# A nanobody against a bacterial reductase domain

This site posed a mixed chemical problem: exposed backbone groups, charged lysines and hydrophobic side chains all had to be met by one binder. It lay on a bacterial pyrroline-5-carboxylate reductase catalytic N-terminal domain-containing protein, and the binder was a 123-residue nanobody.

Target sequence: MKHKIIIIGTGNVGSALNKGLARAGYEVRAVKKGEIAGDVSWADVIVLAIPFGAVQDVARELKTAADGKIVVDVTNALTPEMQLAMGFTTSGAEELQKALPRAHVVKSFNTVFAQHMSDGLVAGQQLTVFAAGDNETARNVVLELGKAIGFDAIDGGPLQNARQLESLGYFNIQLGYVLGNGTDIGFKLLH

Starting nanobody: DVQLVESGGGLVQPGGSLRLSCVASGFTFEKSIVGWVRQAPGKGLEWVSYITQLDITRYADSVEGRFAISRDNAKNTLYLQMNRLKPEDTAVYYCAKEYDWIFGYDDDLSDIAGQGTQVTVSS

Modelled complex:
């Protein structure tokens, strides 16, 4: 039986992940960030597809409802001025883990533009996605989600590596939006 | 406080043109990515275009070749020149500074600072 997934966030990122996971046969529910009452207990996996600035408020709303569950942080940890928010001594995902100490936080999908999250492809070529988290079982569940969508899913190791993934996601944004390459791009690990 | 004031909407025939303006205040306009989103009747928000602080422009497929975004940093003003308008371009158009809209993490209209300007394309 496949995991039950709640996606918090109904923008293009949340909608693309919903589409990709539903197509892969997962039971998926999606809610807006202000509407999460009720159904978190149903889910095994909580996906945070929300603005980074909303993460701490959503964590407070979740409280103990996230205990023992996998929480996937797909956010870009950026300031309102579009700078990397956390530097190199912590990460958005590590701060989320502190806010939800009994959840299993996994950083993933932030290195992929929304239009490619539903199938893991750019121009027919498979993109790479990474998952970093301290609980090995939770990390492997997220890798399976990425694989089921269509990505080459690569183990990113402990949650501390979210620092690197957040920097890589930021560079993806710089390449696509600021430096003019557009969003029909992505990363591929040759291995 | 961030303020974005849109203007220039109106009723236009198919094939016509409009130029939207957005006057910005409350942030460093010349260092920001700014853009346009729209909401057609009964539909969600659709990203239209953005322009970066390096004057690099991007457009949704539905408007590319017909719409042109530009900015005047001296006037803190963002423009959208809309040509060869079609009935499906009918929407309320909002200018946005919130990059989470552009990146697809936000779809909440209450996070947009402006009131929008109505564009109606009809015979």
């Amino acid at each position: 039986m496949k995991h039950k997934i709640i996606i918090i966030g109904t923008g293009n990122v949340g909608s693309a992940l919903n589409k990709g996971l539903a197509r892969a046969g997962y039971e998926v529910r999606a809610v807006k960030k202000g509407e999460i009452a009720g159904d978190v207990s149903w889910a095994d996996v909580i996906v945070l597809a929300i603005p980074f600035g909303a993460v701490q408020d959503v964590a407070r709303e979740l409280k103990t409802a996230a205990d023992g569950k996998i929480v996937v942080d797909v956010t870009n940890a950026l300031t309102p001025e579009m700078q990397l928010a956390m530097g190199f001594t912590t990460s958005g995902a590590e701060e989320l883990q502190k806010a939800l100490p009994r959840a299993h936080v996994v950083k993933s999908f932030n290195t992929v533009f929304a239009q490619h999250m539903s199938d893991g492809l750019v121009a027919g070529q498979q993109l790479t996605v990474f998952a970093a988290g301290d609980n090995e079982t939770a990390r492997n569940v997220v890798l399976e989600l990425g694989k089921a969508i269509g990505f080459d899913a690569i183990d990113g190791g402990p949650l501390q590596n979210a620092r690197q993934l957040e920097s890589l996601g930021y560079f993806n944004i710089q390449l696509g939006y600021v430096l003019g390459n557009g969003t029909d791009i992505g990363f591929k690990l040759l291995h | 406080d961030v303020q974005l004031v849109e203007s220039g909407g109106g009723l236009v025939q198919p094939g016509g043109s409009l130029r939207l303006s957005c006057v910005a205040s409350g942030f460093t306009f010349e260092k920001s990515i700014v853009g346009w989103v729209r909401q057609a009747p009964g539909k969600g928000l659709e990203w239209v275009s953005y322009i970066t602080q390096l004057d690099i422009t991007r457009y949704a497929d539905s408007v590319e070749g017909r719409f042109a975004i530009s900015r005047d940093n001296a006037k803190n003003t963002l423009y959208l020149q809309m040509n060869r308008l079609k009935p499906e371009d009918t929407a309320v158009y909002y200018c946005a500074k919130e990059y989470d809209w552009i990146f697809g993490y936000d779809d909440d209209l209450s996070d947009i600072a402006g009131q929008g300007t109505q564009v109606t394309v009809s015979s």

All structures were predicted, and each effect came from comparing modelled interfaces rather than from measurement. Numbering ran sequentially along each chain, without an antibody scheme.

At the start, the binder's long CDR3 loop supplied much of the interface. Its Y105 nestled among target V13, A49, I50, P51, V74 and T75, while its aspartates paired with target K32 and K33. Binder residues in and around CDR2 met target Y177, V178 and L179.

## The Y177 helix and the P51 loop

Design 1 altered the binder by Y50V+I102H, and its predicted grip loosened greatly. Both original residues had rested against target Y177 and hydrogen-bonded with it. The variant could not be placed reliably, so its contacts were unknown. A smaller valine and a more polar histidine may have covered that ring poorly. The start remained the running best.

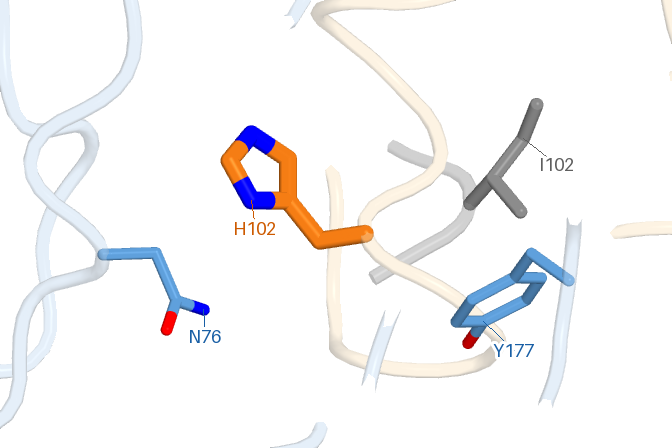
I102H overlaid on the earlier pose near target N76 and Y177, with the old side chain gray, the new one orange and target residues blue. These views use one predicted model apiece and draw its polar contacts as dashes; the text follows the consensus of the predictions, so the two can differ.

Design 2, Y50E+I56P+I102V, was a predicted loss for binding. Binder Y50 and I102 had touched target Y177, and binder I56 had touched target L179. No dependable pose emerged. Lost hydrophobic cover or backbone strain from proline could have contributed.

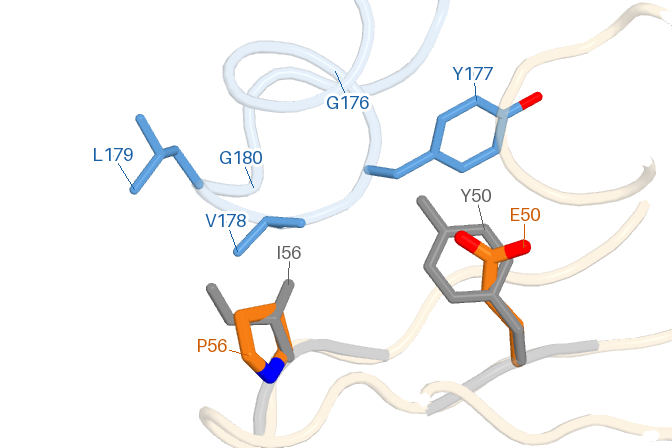
I56P and Y50E overlaid on the earlier pose, beside target G176 through G180.

Design 3, the D100K+Y105F variant, was a weaker predicted binder than the running best. Binder D100 had leaned on target P51, and binder Y105 had hydrogen-bonded to target N76 and the V74 backbone. The new placement was uncertain, but phenylalanine lacks the hydroxyl for such bonds, and lysine added positive charge to a loop facing target lysines.

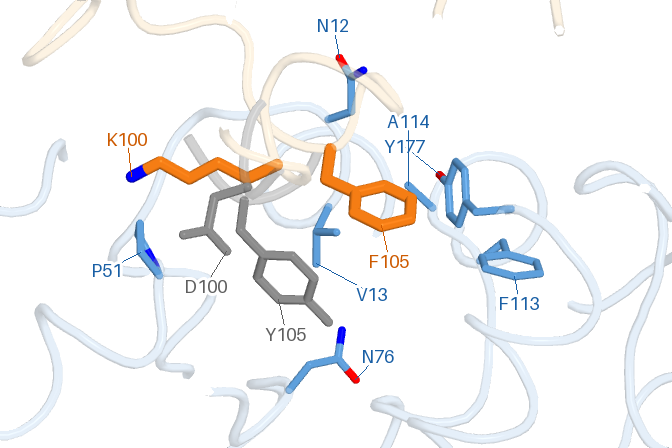
Y105F and D100K overlaid on the earlier pose, with target residues including V13, P51 and N76.

Design 4, E30S+T52L+D100E, was annotated as affinity-enhancing in the model. Binder position 30 made no lasting contact either way, L52 still met target V178, and binder E100 still met target P51. Binder R58 gained a hydrogen bond to the target V178 backbone, while binder I56 and D111 lost target L179 and K33, respectively. The larger side chains may have fitted better, though no swap was isolated. All three were carried forward.

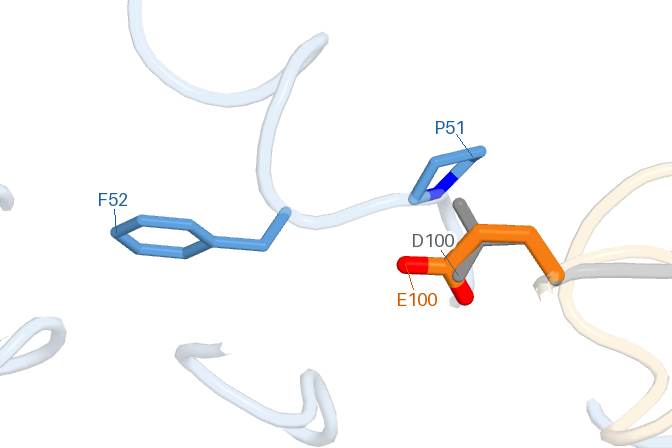
D100E beside target P51 and F52.

Design 5 introduced I102L+F103M, which tightened the predicted grip. Binder L102 stayed against target Y177 without the earlier backbone hydrogen bond. Binder M103 kept target I173 and Y177 but gave up M82. Both side chains remained hydrophobic, like their partners, yet the contacts did not explain the gain. This became the running best.

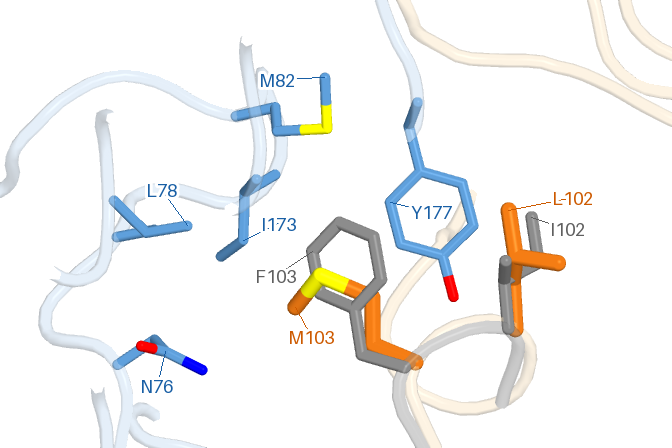
F103M and I102L among target N76, L78, M82, I173 and Y177.

Design 6, R58Q+E100D+L109V, was a large loss for predicted binding. Binder R58 had hydrogen-bonded to the backbone of target Y177 and V178, which glutamine only grazed. Binder D100 kept target P51, and binder position 109 had no stable contact. Binder D106 also lost target K33 and P51, so the cost may have been spread across the interface.

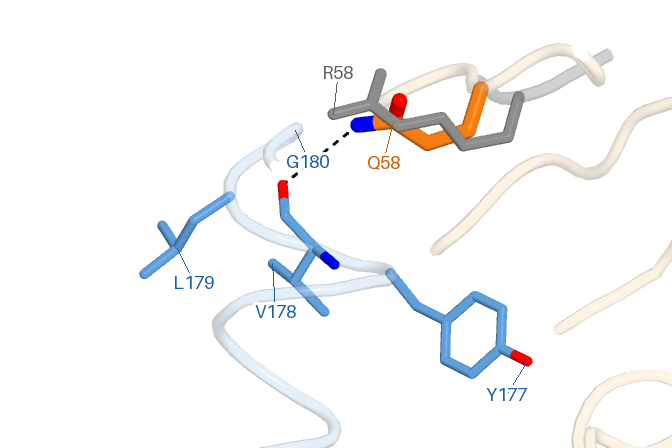
R58Q beside target Y177, V178, L179 and G180.

## The V74 pocket and the M82 patch

Design 7, Q53A+Y105Q, was predicted to bind far more weakly than the running best. There, binder Q53 had contacted target M82 and V178 and hydrogen-bonded to Y170, Q174 and the M82 backbone; alanine kept none of this. Binder Q105 retained only target V13 from the tyrosine's pocket. Either loss could have been costly.

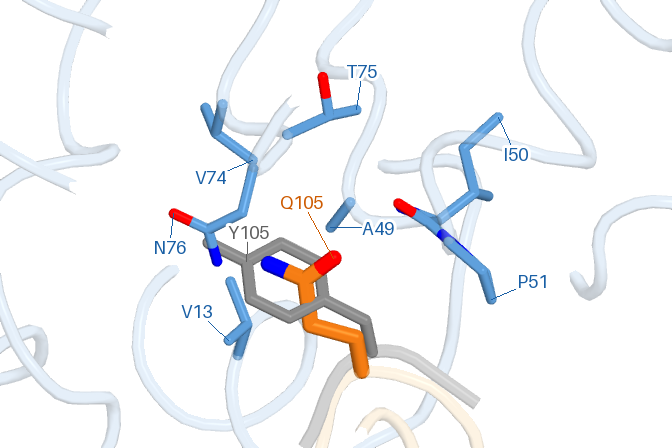
Y105Q among target V13, A49, I50, P51, V74, T75 and N76.

Design 8, Q53Y+D107Q, was computed to be strongly affinity-reducing. Binder Y53 merely brushed target V178, suggesting that a bulky ring could not reproduce the amide's hydrogen bonds. Binder Q107 traded the aspartate's hydrogen bond with target T10 for contact with P51, and binder D106 lost its salt bridge to target K33.

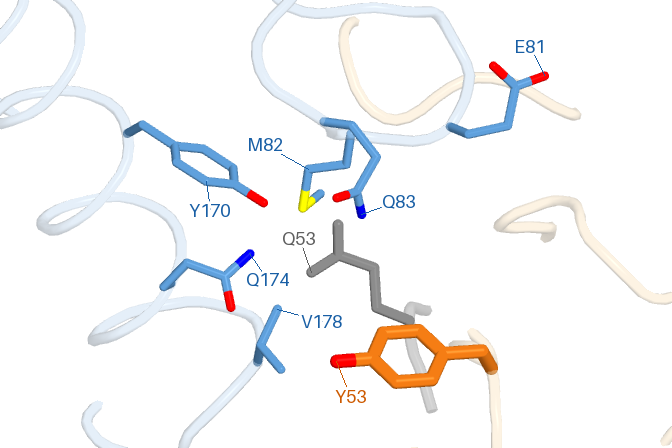
Q53Y near target M82, Y170, Q174 and V178.

Design 9 changed the binder by I56K+R58Q+M103F, and the modelled grip tightened. Binder K56 still lay against target V178, while binder Q58 contacted target Y177 and hydrogen-bonded to its backbone. The restored F103 regained target M82, perhaps because a ring spanned this hydrophobic patch better. Elsewhere, binder E100 bonded to the target F52 backbone and binder D107 paired with target K32, although binder Y105 and D106 lost their polar links to target N76 and K33. All three swaps were kept; R58Q, also in design 6, was evidently tolerable in this company.

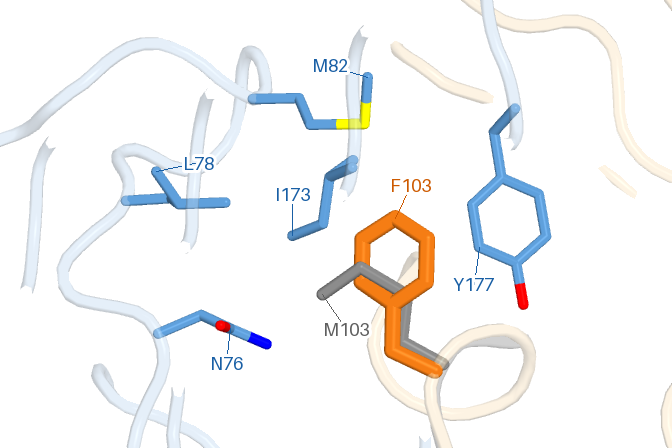
M103F among target N76, L78, M82, I173 and Y177.

## The T10–V13 segment and the lysine edge

Design 10, T28Y+D106S, was a loss for computed binding. Binder position 28 had no persistent contact before or after. Binder D106 had rested on target P51, whereas serine only skimmed G11 and P51. Neighbouring binder D107 and D108 lost their salt bridges to target K32 and K33, a plausible source of the decline.

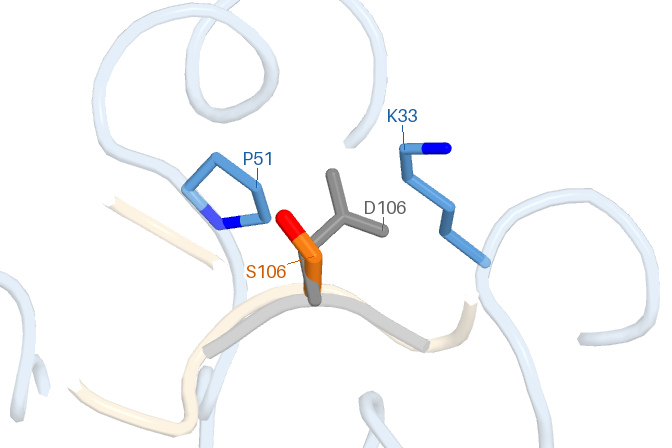
D106S beside target K33 and P51.

Design 11, L102F+G104D+D107E, was a much weaker predicted binder than the running best. Binder G104 had bonded backbone to backbone with target N12 and V13, binder D107 had engaged target T10, G11 and K32, and binder L102 had touched target Y177. The variant found no trustworthy pose. A side chain at 104 may have blocked the close approach that glycine allows, though the other swaps could have contributed.

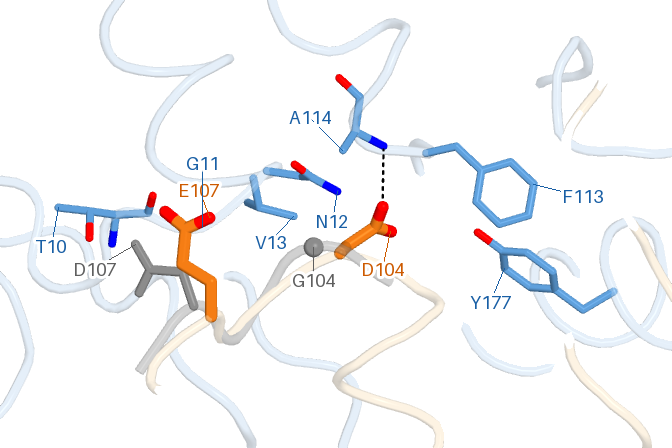
G104D and D107E with target residues including T10, G11, N12 and V13.

Design 12, W101F+D106S, registered as affinity-enhancing in the prediction. Neither aromatic at binder position 101 held a target contact, and S106 again made only glancing contact with target P51. Binder S110 gained a hydrogen bond to target K33, while binder E100 lost its bond to target F52. Unlike in design 10, the neighbouring salt bridges survived, but the contacts did not clearly explain the gain. Both swaps entered the running best.

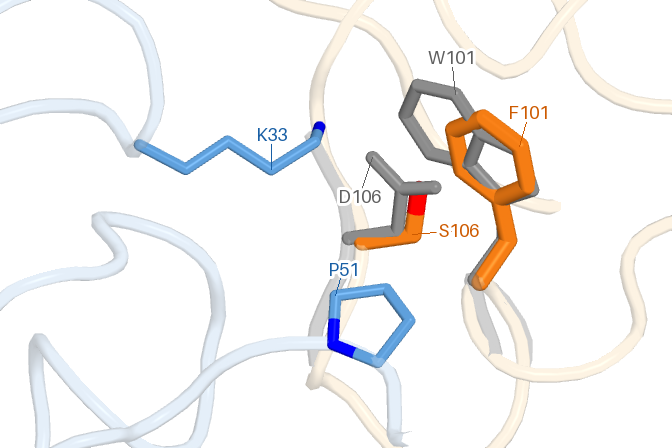
D106S and W101F with target K33 and P51.

## The pocket and its flanking surfaces

Design 13 applied Q53F+Q58Y+Y105Q, and the expected grip slackened sharply. Aromatic rings replaced binder glutamines that had hydrogen-bonded to target M82, Y170, Q174 and Y177, while the pocket beside target V74 lost its ring. The complex was too uncertain to read, but the swaps plausibly mismatched both regions.

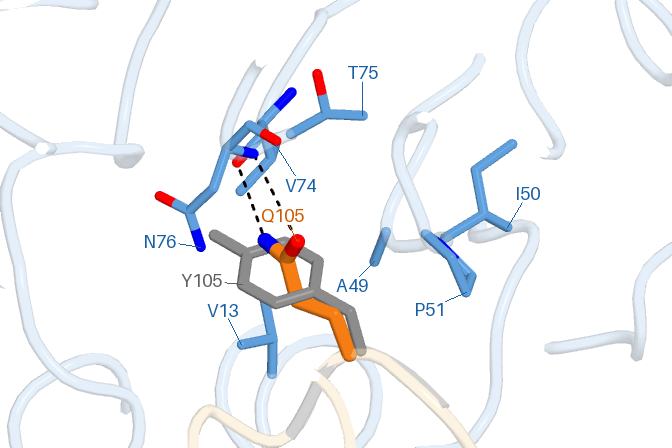
Y105Q in the pocket lined by target V13, A49 to P51 and V74 to N76.

Design 14, E100R+Y105P, was a heavy predicted loss for binding. Binder E100 had lain against target P51, beside the pocket holding binder Y105. No reliable arrangement was found. Proline probably could not fill that pocket and may have distorted the loop, while arginine reversed a nearby charge.

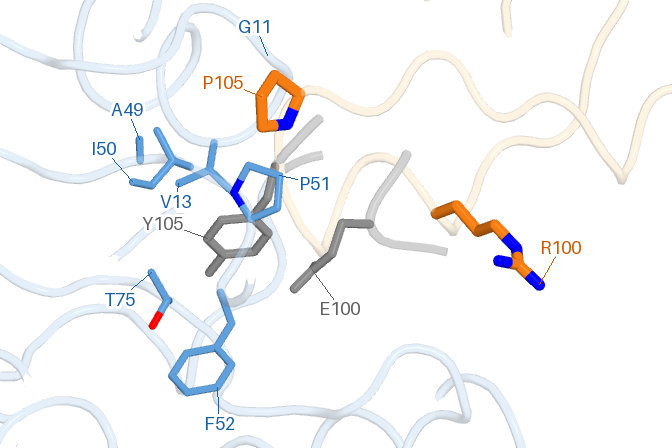
Y105P and E100R with target residues including V13, P51, F52 and T75.

Design 15, K56M+Y105F+D111Q, was modelled as a weaker binder than the running best. Binder M56 kept target V178. Binder F105 preserved most of the pocket contacts but lost target N76 and the hydrogen bond to the V74 backbone. Binder D111, by then paired again with target K33, gave way to a glutamine that scarcely reached it. The missing polar interactions were the likeliest cause.

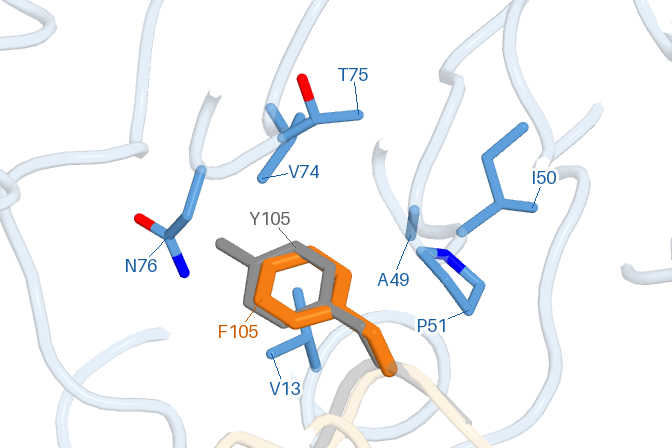
Y105F among target V13, A49, I50, P51, V74, T75 and N76.

Design 16, Q53T+D107Q+D111W, was annotated as strongly reducing predicted affinity. Binder T53 still touched target M82 but made none of the glutamine's hydrogen bonds, probably being too short. Binder Q107 let go of target T10, G11 and K32, and binder W111 exchanged a salt bridge with target K33 for contact with A54. Binder D108 and S110 also lost that lysine.

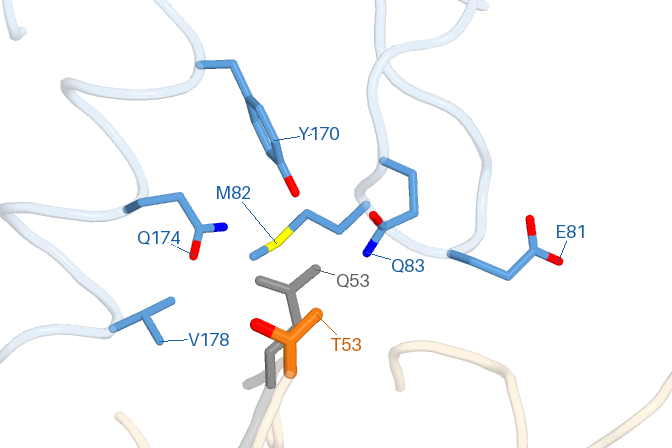
Q53T near target M82, Y170, Q174 and V178.

## The whole interface

Design 12 was the overall best, with a confidently modelled interface and far better predicted binding than the start. It carried E30S+T52L+I56K+R58Q+D100E+W101F+I102L+D106S.

Final nanobody: DVQLVESGGGLVQPGGSLRLSCVASGFTFSKSIVGWVRQAPGKGLEWVSYILQLDKTQYADSVEGRFAISRDNAKNTLYLQMNRLKPEDTAVYYCAKEYEFLFGYSDDLSDIAGQGTQVTVSS

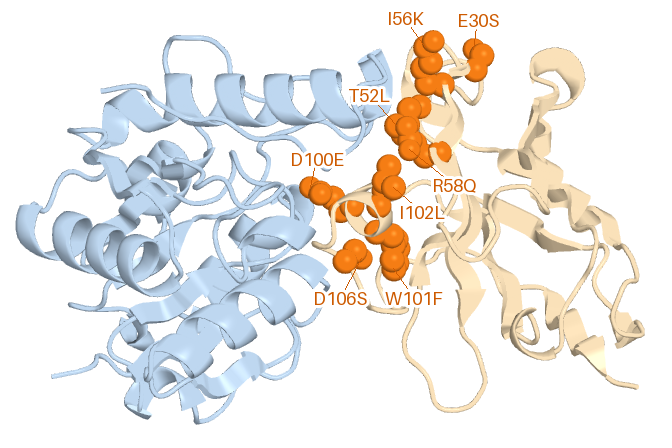
The final complex, with the target pale blue, the binder pale orange and side chains that differ from the start as orange spheres.

The predictions favored a tyrosine at binder position 105, its ring filling the pocket and its hydroxyl available to the target V74 backbone, next to a glycine at 104 that approached target N12 and V13. They favored glutamine at binder 53 for hydrogen bonds to target M82, Y170 and Q174, and aspartates at binder 107, 108 and 111 opposite target K32 and K33. Hydrophobic cover came from binder Y99 over target L78, T79, P80 and M82, and from binder L52, L102 and F103 around target Y177. Binder E100 met target P51, while binder K56 and Q58 held the end of the Y177 helix.

The predictions argued against replacing binder Q53, G104, Y105 or D107, putting positive charge at 100, or removing the charge at 111. Every design that did so fared worse, although each carried other swaps too, so these preferences remained inferences, best supported at positions 53, 105 and 107.